Scientist: The surface our nanobody covers is a largely helical patch on a PBP domain-containing protein from Gammaproteobacteria, with basic and hydrophobic side chains close together.

The target is MTAVCFLLIPGVVWSTENFIVNSNVSQEISSSELRSIFSMRRRTWQDGSAIHVFVLPDQHPVHKSFCKNALGIFSHRLRKTWNRLVFTGTGQAPIEVDSIEEMRSRVMNTPGAIGYAPLQTKDQKNEE

The starting nanobody is QVQLQESGGGLVQAGGSLRLSCAASGRTDLIAIMGWFRQAPGKEREFVAAVFWDDGDTYNADSVKGRFTISRDNAKNTVSLQMNSLKPEDTAVYYCAALVEDTVRGELYIYWGQGTQVTVSS

A model of the two together, with the target as the first chain:
């Protein structure tokens, strides 16, 4: 059985950031769909409802990590994609939030929302 | 604040060529993209071509691929649009545009030129 060799890969470690969605979003999201959504090329869920994409600032460490590990692209490449859409009038940039706390709040309170955050323990450290 | 000044429009016969230029002034250090749009009578303004200011990467609308070439001169903050194999359907007012990143406010602004008329006669 080759399952023992898979345990040498630190799969749990690379899940420190993951996408989060509003509770009304029920569809599964593949890696390629995730890239299309955050590149703002895909604007509707399978049921036709609008996707609302939230991001942290380009230089935020969580944003850079999410782009690299989940999307497989550098954050500056993603910014170029958004700037092209805005300039050509063929799309919009995502909504920028200033903090992970705001990200979680906006995604929780916006139907159709998607964002990302670090994987969190049962409680927030230090309650700050 | 960015100001844009176009030049080079005019009347040309089908199959001919024109070269448009656009010079940017003001807060040009924050320009991310410059490019061209056009608006024909009774139609919506449409994208034509753009160049990224940082690396010179370009892209064109499908309707002008292979015929129009956008280029930049960073030293003069100028973009040019070489228009070849012109068709009557290319007749429009051509607008220069610049996308500016305001990193202090995290905002994007688009500034527009006044427009220059291009007329392609058959």
């Amino acid at each position: 059985m080759t399952a023992v060799c898979f345990l040498l890969i630190p799969g749990v470690v690379w899940s420190t950031e993951n996408f989060i969605v509003n509770s009304n979003v029920s569809q599964e999201i593949s890696s390629s769909e995730l890239r299309s959504i955050f590149s703002m090329r895909r604007r509707t869920w399978q049921d036709g409802s609008a996707i609302h994409v939230f991001v942290l600032p380009d230089q935020h460490p969580v944003h850079k990590s999410f782009c690299k590990n989940a999307l497989g692209i550098f954050s500056h490449r993603l910014r170029k994609t958004w700037n092209r859409l805005v300039f050509t009038g063929t799309g919009q940039a995502p909504i920028e939030v200033d903090s992970i706390e705001e990200m979680r709040s906006r995604v929780m309170n916006t139907p159709g929302a998607i964002g990302y955050a670090p994987l969190q323990t049962k409680d927030q450290k230090n309650e700050e | 604040q960015v100001q844009l000044q176009e030049s080079g429009g005019g009347l040309v016969q089908a199959g001919g060529s024109l070269r448009l230029s656009c010079a940017a002034s003001g807060r040009t250090d924050l320009i991310a993209i410059m490019g061209w749009f056009r608006q024909a009578p009774g139609k919506e303004r449409e994208f034509v071509a753009a160049v990224f200011w940082d690396d010179g990467d370009t892209y064109n609308a499908d309707s002008v691929k292979g015929r129009f070439t956008i280029s930049r001169d960073n030293a003069k903050n100028t973009v040019s649009l070489q228009m070849n194999s012109l068709k009557p359907e290319d007749t429009a007012v051509y607008y220069c545009a610049a996308l500016v990143e305001d990193t202090v406010r995290g905002e994007l602004y688009i500034y527009w030129g006044q427009g220059t008329q291009v007329t392609v006669s058959s």

How does it sit there?

Colleague: Numbering sequentially along each chain, the target's Phe87 is surrounded by the binder's Ile33, Phe37, Phe47, Ala50, Ala97 and Leu99. CDR2 lies along the target's Lys80, Arg84 and Thr88, while CDR3 reaches its Asn83 and Val86. All structures and outcomes here are computed and would need experiments to confirm them. Each mutant is compared with the reference, the best design so far.

Scientist: What's the binding outcome of Gly35Arg, Ala50Asp and Asp57Phe together?

Colleague: A large predicted reduction, with no reliable bound structure. In the reference, Ala50 rests against the target's Phe87, Gly35 grazes that ring, and Asp57 just reaches its Lys80. Putting charges beside an aromatic ring in a tight space is plausibly costly, but the swaps can't be judged separately.

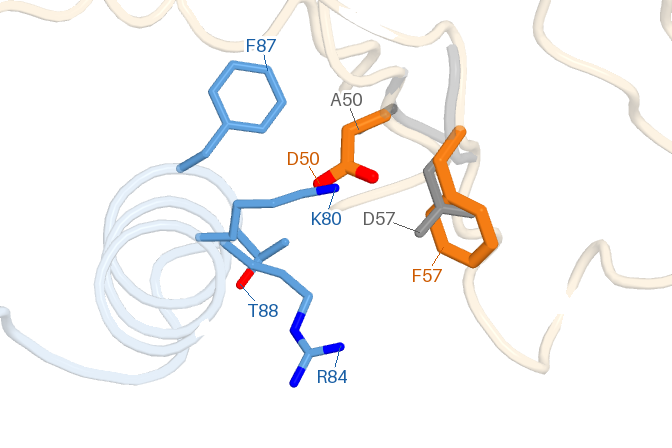
Asp57Phe and Ala50Asp are overlaid on the reference pose, with old side chains gray, new ones orange, and the target's Lys80, Arg84, Phe87 and Thr88 blue. Throughout, dashed lines are the polar contacts of just the one model drawn; the text counts only contacts that most of the models share.

Scientist: Would Asp55Tyr with Tyr59Glu, both in CDR2, improve our hit?

Colleague: No, a predicted setback. Position 55 trades its salt bridge with the target's Lys80 for contact and a hydrogen bond with His76. Glu59 gains a salt bridge to the target's Arg84 but loses the tyrosine's contact with Thr88. The new interactions apparently don't repay the old.

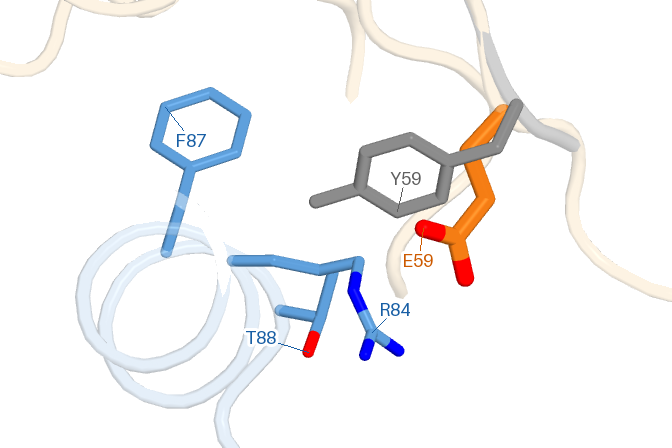
Tyr59Glu is shown with the target's Arg84, Phe87 and Thr88.

Scientist: Does a mutant with Ile33Leu, Asp55Glu and Tyr59Trp bind less or more avidly?

Colleague: More avidly, by prediction, so it becomes the reference. Leu33 in CDR1 still meets the target's Asn83 and Phe87, and Glu55 preserves the bridge to Lys80. Trp59 keeps the target's Arg84 and Thr88 and also reaches Phe87. Its broader ring is a tempting explanation, though no swap is isolated.

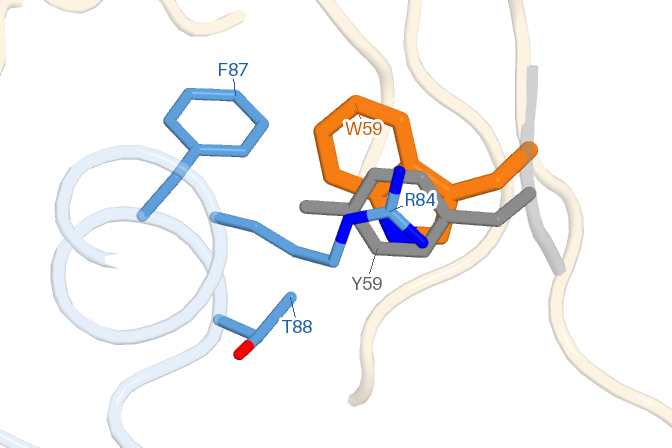
Tyr59Trp is shown beside the target's Arg84, Phe87 and Thr88.

Scientist: Rate Glu101Gln, in CDR3.

Colleague: Beneficial, the predictions say, and it's carried forward. Glutamate hydrogen-bonds to the target's Asn83, whereas glutamine lies against Arg79. Shedding a negative charge near the target's Asp58 may help, though the contacts alone don't settle it.

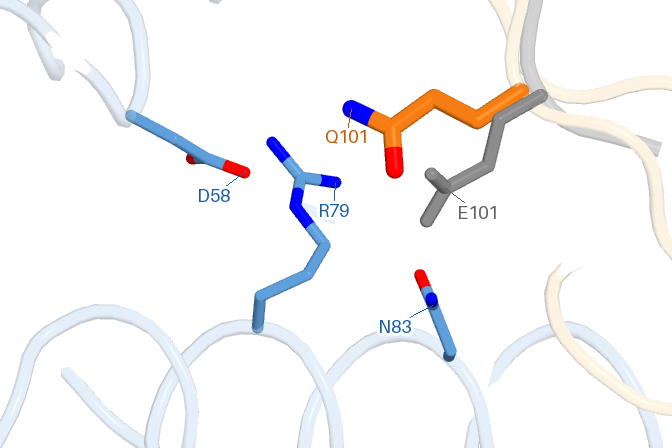
Glu101Gln appears with the target's Asp58, Arg79 and Asn83.

Scientist: Phe52Asp, in CDR2, would impair recognition. True?

Colleague: True, predicted recognition is severely impaired. The phenylalanine lies along the target's Lys80. Aspartate forms a salt bridge there and Glu55 moves against that lysine, but the binder's Asp57 loses its own bridge and Trp59 leaves the target's Phe87. The ring probably supports its neighbours in a way another charge can't.

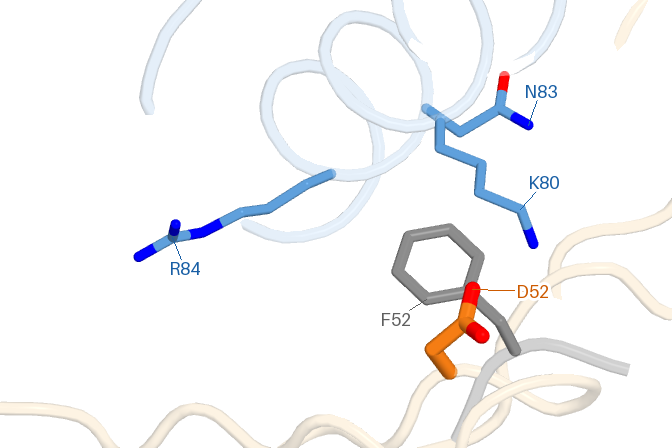
Phe52Asp is shown near the target's Lys80, Asn83 and Arg84.

Scientist: What comes of Gly106Ser, in CDR3?

Colleague: No meaningful predicted shift, so the reference stands. Glycine only brushes the target's Glu96, while serine hydrogen-bonds to it. Such a bond may do little more than replace one to water.

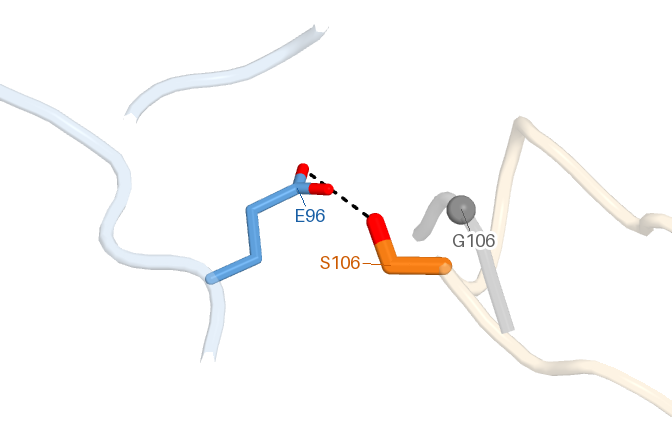
Gly106Ser is shown with the target's Glu96.

Scientist: Would Thr103Pro, in the same loop, be an upgrade?

Colleague: No, it's computed as a lateral change and isn't kept. Neither residue makes lasting contact with the target, and the loop seems to tolerate proline's constraint without profiting from it.

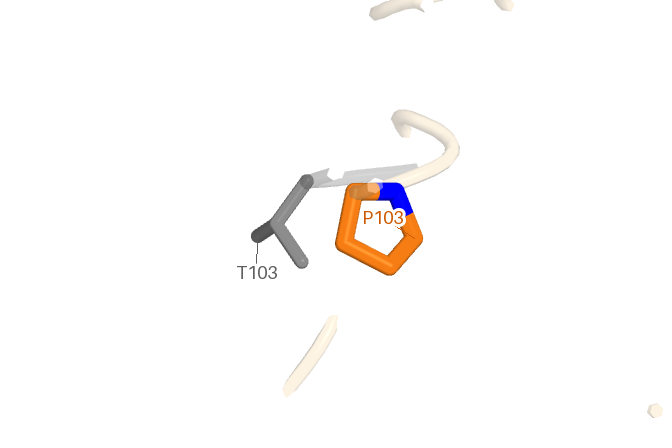
Thr103Pro is shown with no target residue close enough to draw.

Scientist: Is binding weaker or stronger with Trp59Tyr and Leu108Asn?

Colleague: Much weaker, in the prediction. Tyr59 keeps the target's Arg84 but loses Phe87 and Thr88. In CDR3, Leu108 covers the target's Val86, whereas asparagine hydrogen-bonds to Asn83 instead, as Gln101 now does too. Those bonds seem poor compensation for lost hydrophobic contact.

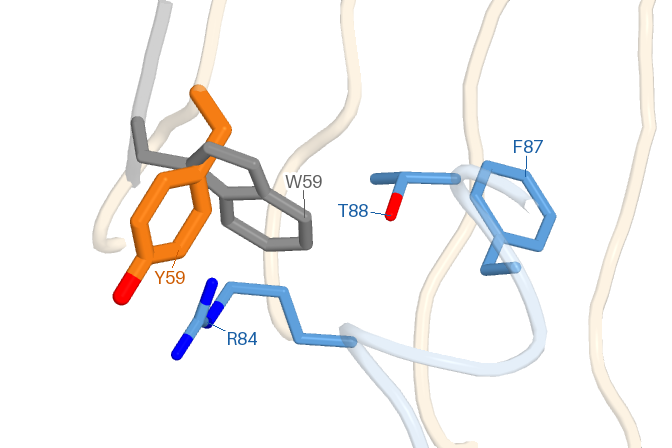
Trp59Tyr appears beside the target's Arg84, Phe87 and Thr88.

Scientist: How do you rate Gly35Asp, Leu108Ser and Ile110Met together?

Colleague: Very harmful, most likely, since no convincing complex is predicted. In the reference, Gly35 skims the target's Phe87, Leu108 covers Val86, and Ile110 lightly touches both. Adding charge and shrinking the leucine could each spoil this hydrophobic patch, but the blame can't be divided.

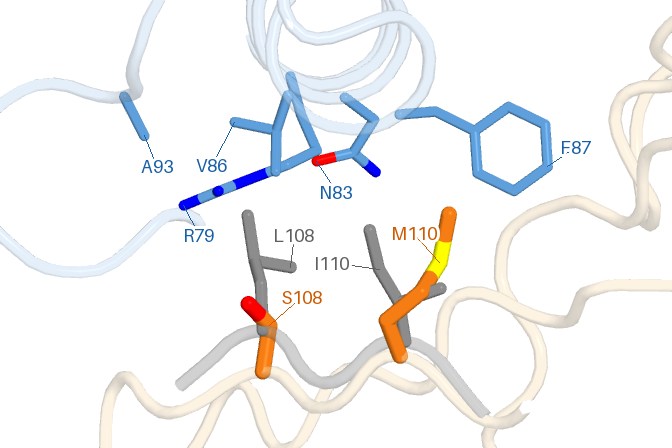
Leu108Ser and Ile110Met are overlaid on the reference pose near the target's Asn83, Val86 and Phe87.

Scientist: Asp57Ser with Trp59Ser would hurt recognition. True?

Colleague: True, and the predicted loss is large. Ser57 gives up the salt bridge to the target's Lys80, and Ser59 only grazes Arg84, leaving Phe87 and Thr88. Gln101 gains a hydrogen bond to the target's Asn83, but the serines presumably supply too little charge and surface.

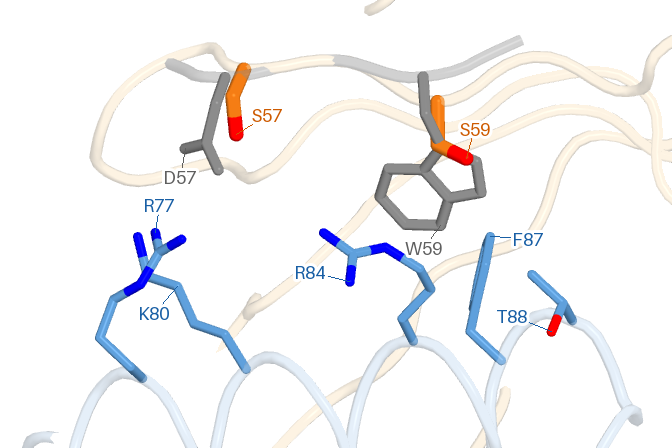
Trp59Ser and Asp57Ser are shown with the target's Lys80, Arg84, Phe87 and Thr88.

Scientist: What's the outcome of Asp102His with Gly106Ser?

Colleague: A predicted improvement, giving a new reference. Where glycine brushed the target's Glu96, Ser106 hydrogen-bonds to both Glu96 and Arg79. The binder's Arg105 gains a salt bridge to the target's Glu102, though it also nears the like-charged Arg106.

Scientist: What does the histidine touch?

Colleague: Nothing steadily, and neither does the aspartate. Yet Gly106Ser alone is neutral, so Asp102His seems to matter, by itself or with the serine, perhaps by changing how CDR3 settles.

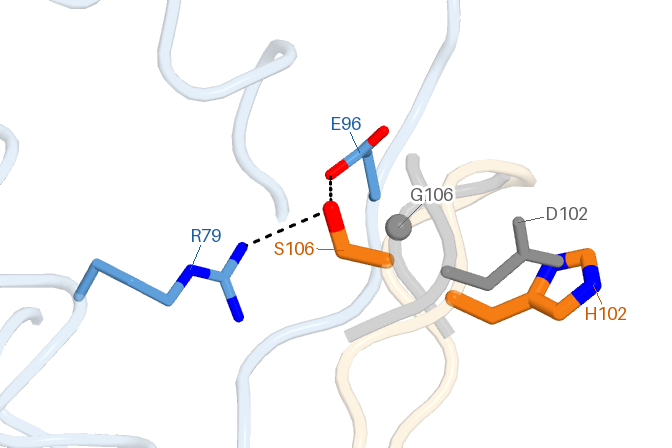
Gly106Ser and Asp102His appear with the target's Arg79 and Glu96.

Scientist: Would Leu33Tyr improve on that?

Colleague: No, it's a major predicted setback, leaving no trustworthy binding mode. Leucine fits against the target's Asn83 and Phe87, and tyrosine's rigid ring is probably too large for that space.

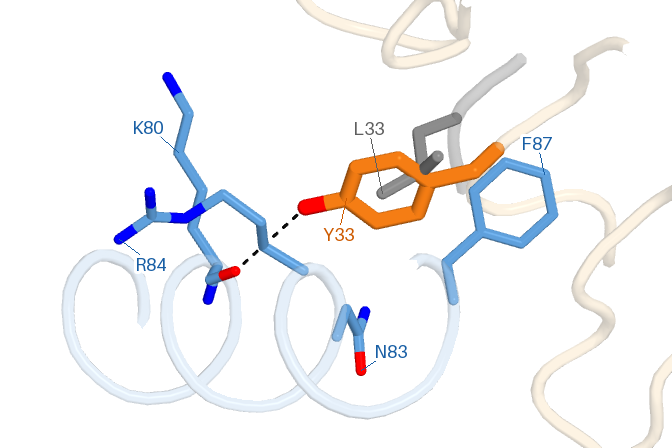
Leu33Tyr is shown among the target's Lys80, Asn83, Arg84 and Phe87.

Scientist: Does the Asp57Trp mutant bind less or more avidly?

Colleague: Less avidly, as modelled. Tryptophan leans on the target's Arg77 instead of forming a salt bridge with Lys80, and the binder's Trp59 slips off Phe87. The new surface apparently can't replace the charge pair.

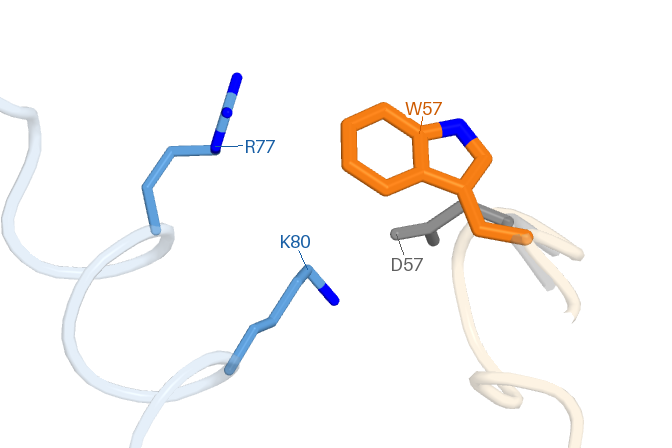
Asp57Trp is shown with the target's Arg77 and Lys80.

Scientist: Rate Asp57Gln, then.

Colleague: Strongly harmful, by prediction. Glutamine loses the bridge to the target's Lys80 and scarcely reaches Arg77. Trp59 again leaves the target's Phe87, and Arg105 parts from its Glu102 and Arg106. With tryptophan also faring badly, position 57 seems to need the negative charge, which may help seat the whole interface.

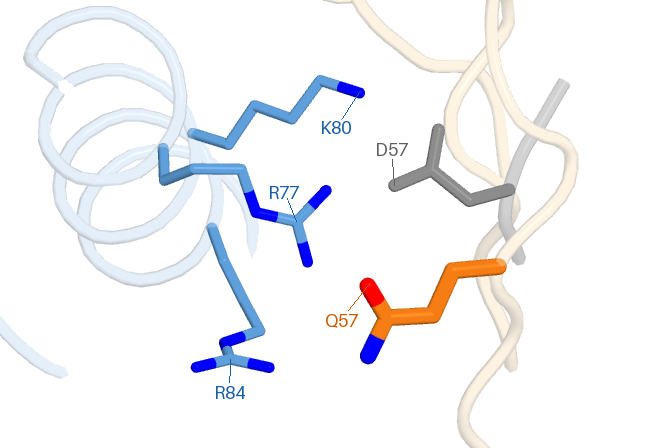
Asp57Gln appears near the target's Arg77, Lys80 and Arg84.

Scientist: Glu55Trp with Leu108Ile would impair recognition. True?

Colleague: True, predicted recognition falls sharply. Trp55 rests against the target's His76 and Lys80, but the salt bridge to that lysine goes, as does one from the binder's Asp54. Ile108 keeps the target's Val86 but loses Asn83, and Arg105 again leaves Glu102 and Arg106. Lost charge pairing is a plausible cause, though isoleucine's shape may contribute.

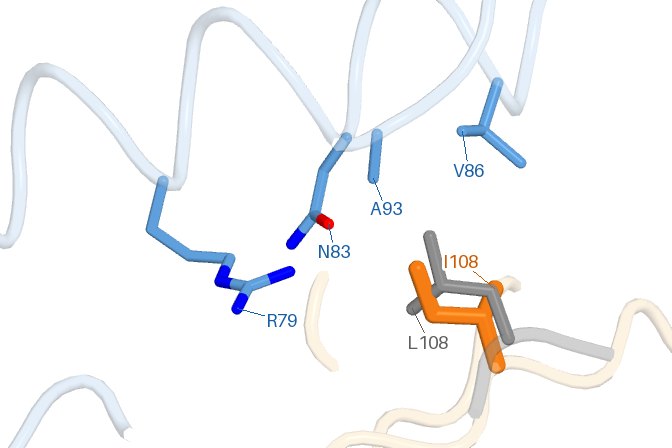
Leu108Ile is shown with the target's Arg79, Asn83, Val86 and Ala93.

Scientist: What happens to binding with Leu33Val and Gln101Tyr?

Colleague: A predicted reduction. The shorter Val33 keeps the target's Phe87 but misses Asn83. In the current reference, Gln101 hydrogen-bonds to the target's Asp58 and Asn83 and lies against Arg79; tyrosine retains only the Asn83 bond. Leu108 also leaves the target's Val86, and Arg105 moves away from its Arg106. Either swap could loosen the fit.

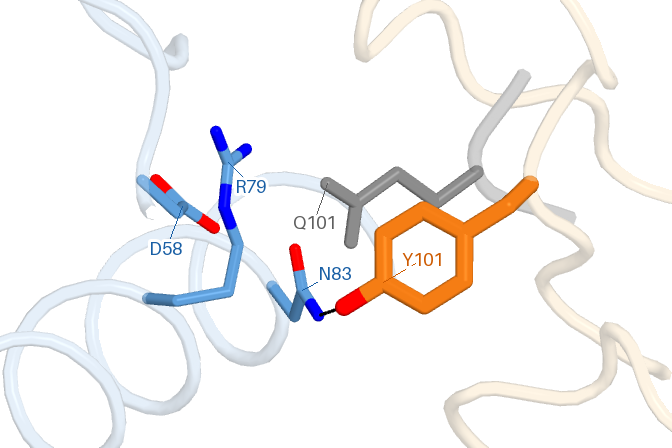
Gln101Tyr is shown with the target's Asp58, Arg79 and Asn83.

Scientist: Would Asp57Phe with Leu99Lys give a better binder?

Colleague: No, a severe predicted setback, with no dependable complex. The swaps remove Asp57's bridge to the target's Lys80 and put a charge where Leu99, in CDR3, meets its Asn83 and Phe87. Both changes look costly, but this mutant can't separate them.

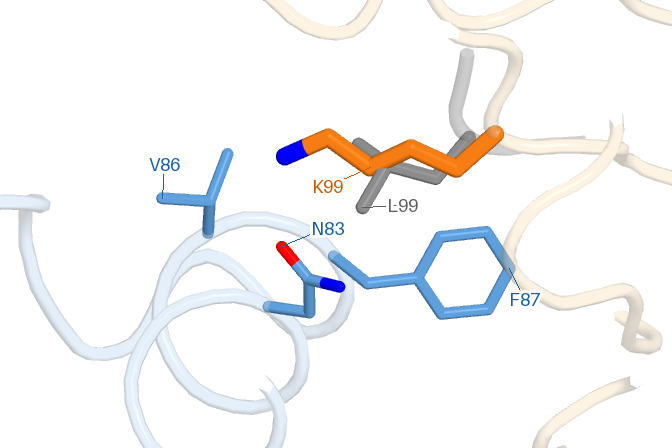
Leu99Lys appears beside the target's Asn83, Val86 and Phe87.

Scientist: Is binding weaker or stronger with Leu33Gln, Asp54Gly and Leu99Phe?

Colleague: It's expected to be far weaker, and no credible bound arrangement emerges. In the reference, both leucines meet the target's Asn83 and Phe87, while Asp54 in CDR2 pairs with Lys80. Added polarity, lost charge or extra bulk could each be responsible.

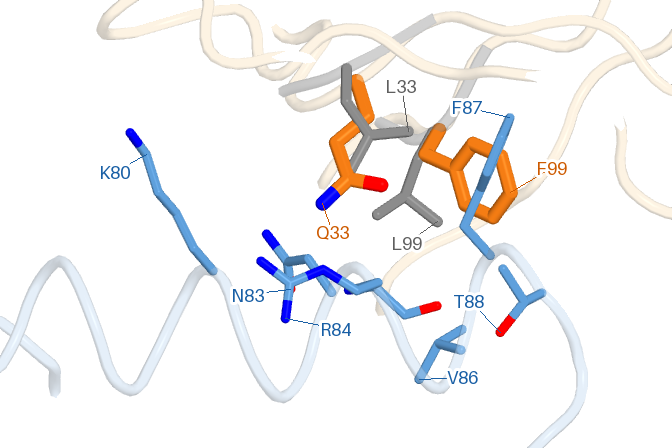
Leu99Phe and Leu33Gln are overlaid on the reference pose near the target's Asn83, Val86 and Phe87.

Scientist: Which design comes out best overall?

Colleague: The one carrying Ile33Leu, Asp55Glu, Tyr59Trp, Glu101Gln, Asp102His and Gly106Ser. Its predicted binding is far better than the starting design's, and its interface is modelled with confidence.

Its sequence is QVQLQESGGGLVQAGGSLRLSCAASGRTDLIALMGWFRQAPGKEREFVAAVFWDEGDTWNADSVKGRFTISRDNAKNTVSLQMNSLKPEDTAVYYCAALVQHTVRSELYIYWGQGTQVTVSS

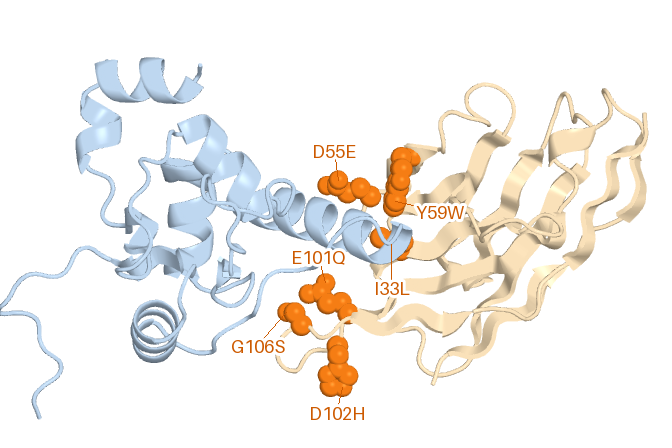
The whole final complex shows the target in pale blue, the binder in pale orange, and side chains that differ from the start as orange spheres.

Scientist: So what does this target want from a binder?

Colleague: The predictions favor a snug hydrophobic enclosure for the target's Phe87, built from the binder's Leu33, Phe37, Phe47, Ala50, Ala97 and Leu99. Beside it, they favor Trp59 spanning the target's Arg84, Phe87 and Thr88, and Leu108 covering Val86. Around the target's Lys80 they favor acidic side chains at binder positions 54, 55 and 57, with an aromatic Phe52 alongside. In CDR3, they favor neutral, polar Gln101 facing the target's Asp58, Arg79 and Asn83, and Ser106 paired with His102, with Arg105 reaching the target's Asp98 and Glu102.

Scientist: And what should a designer avoid?

Colleague: The predictions disfavor charge or extra bulk in the Phe87 enclosure, smaller side chains at binder position 59, polar ones at 108, and loss of the acids facing Lys80. Much of that rests on combined swaps; the clearest single-swap warnings concern the binder's Leu33, Phe52 and Asp57. A new salt bridge or hydrogen bond doesn't by itself improve predicted binding, particularly when it costs a well-fitted hydrophobic contact.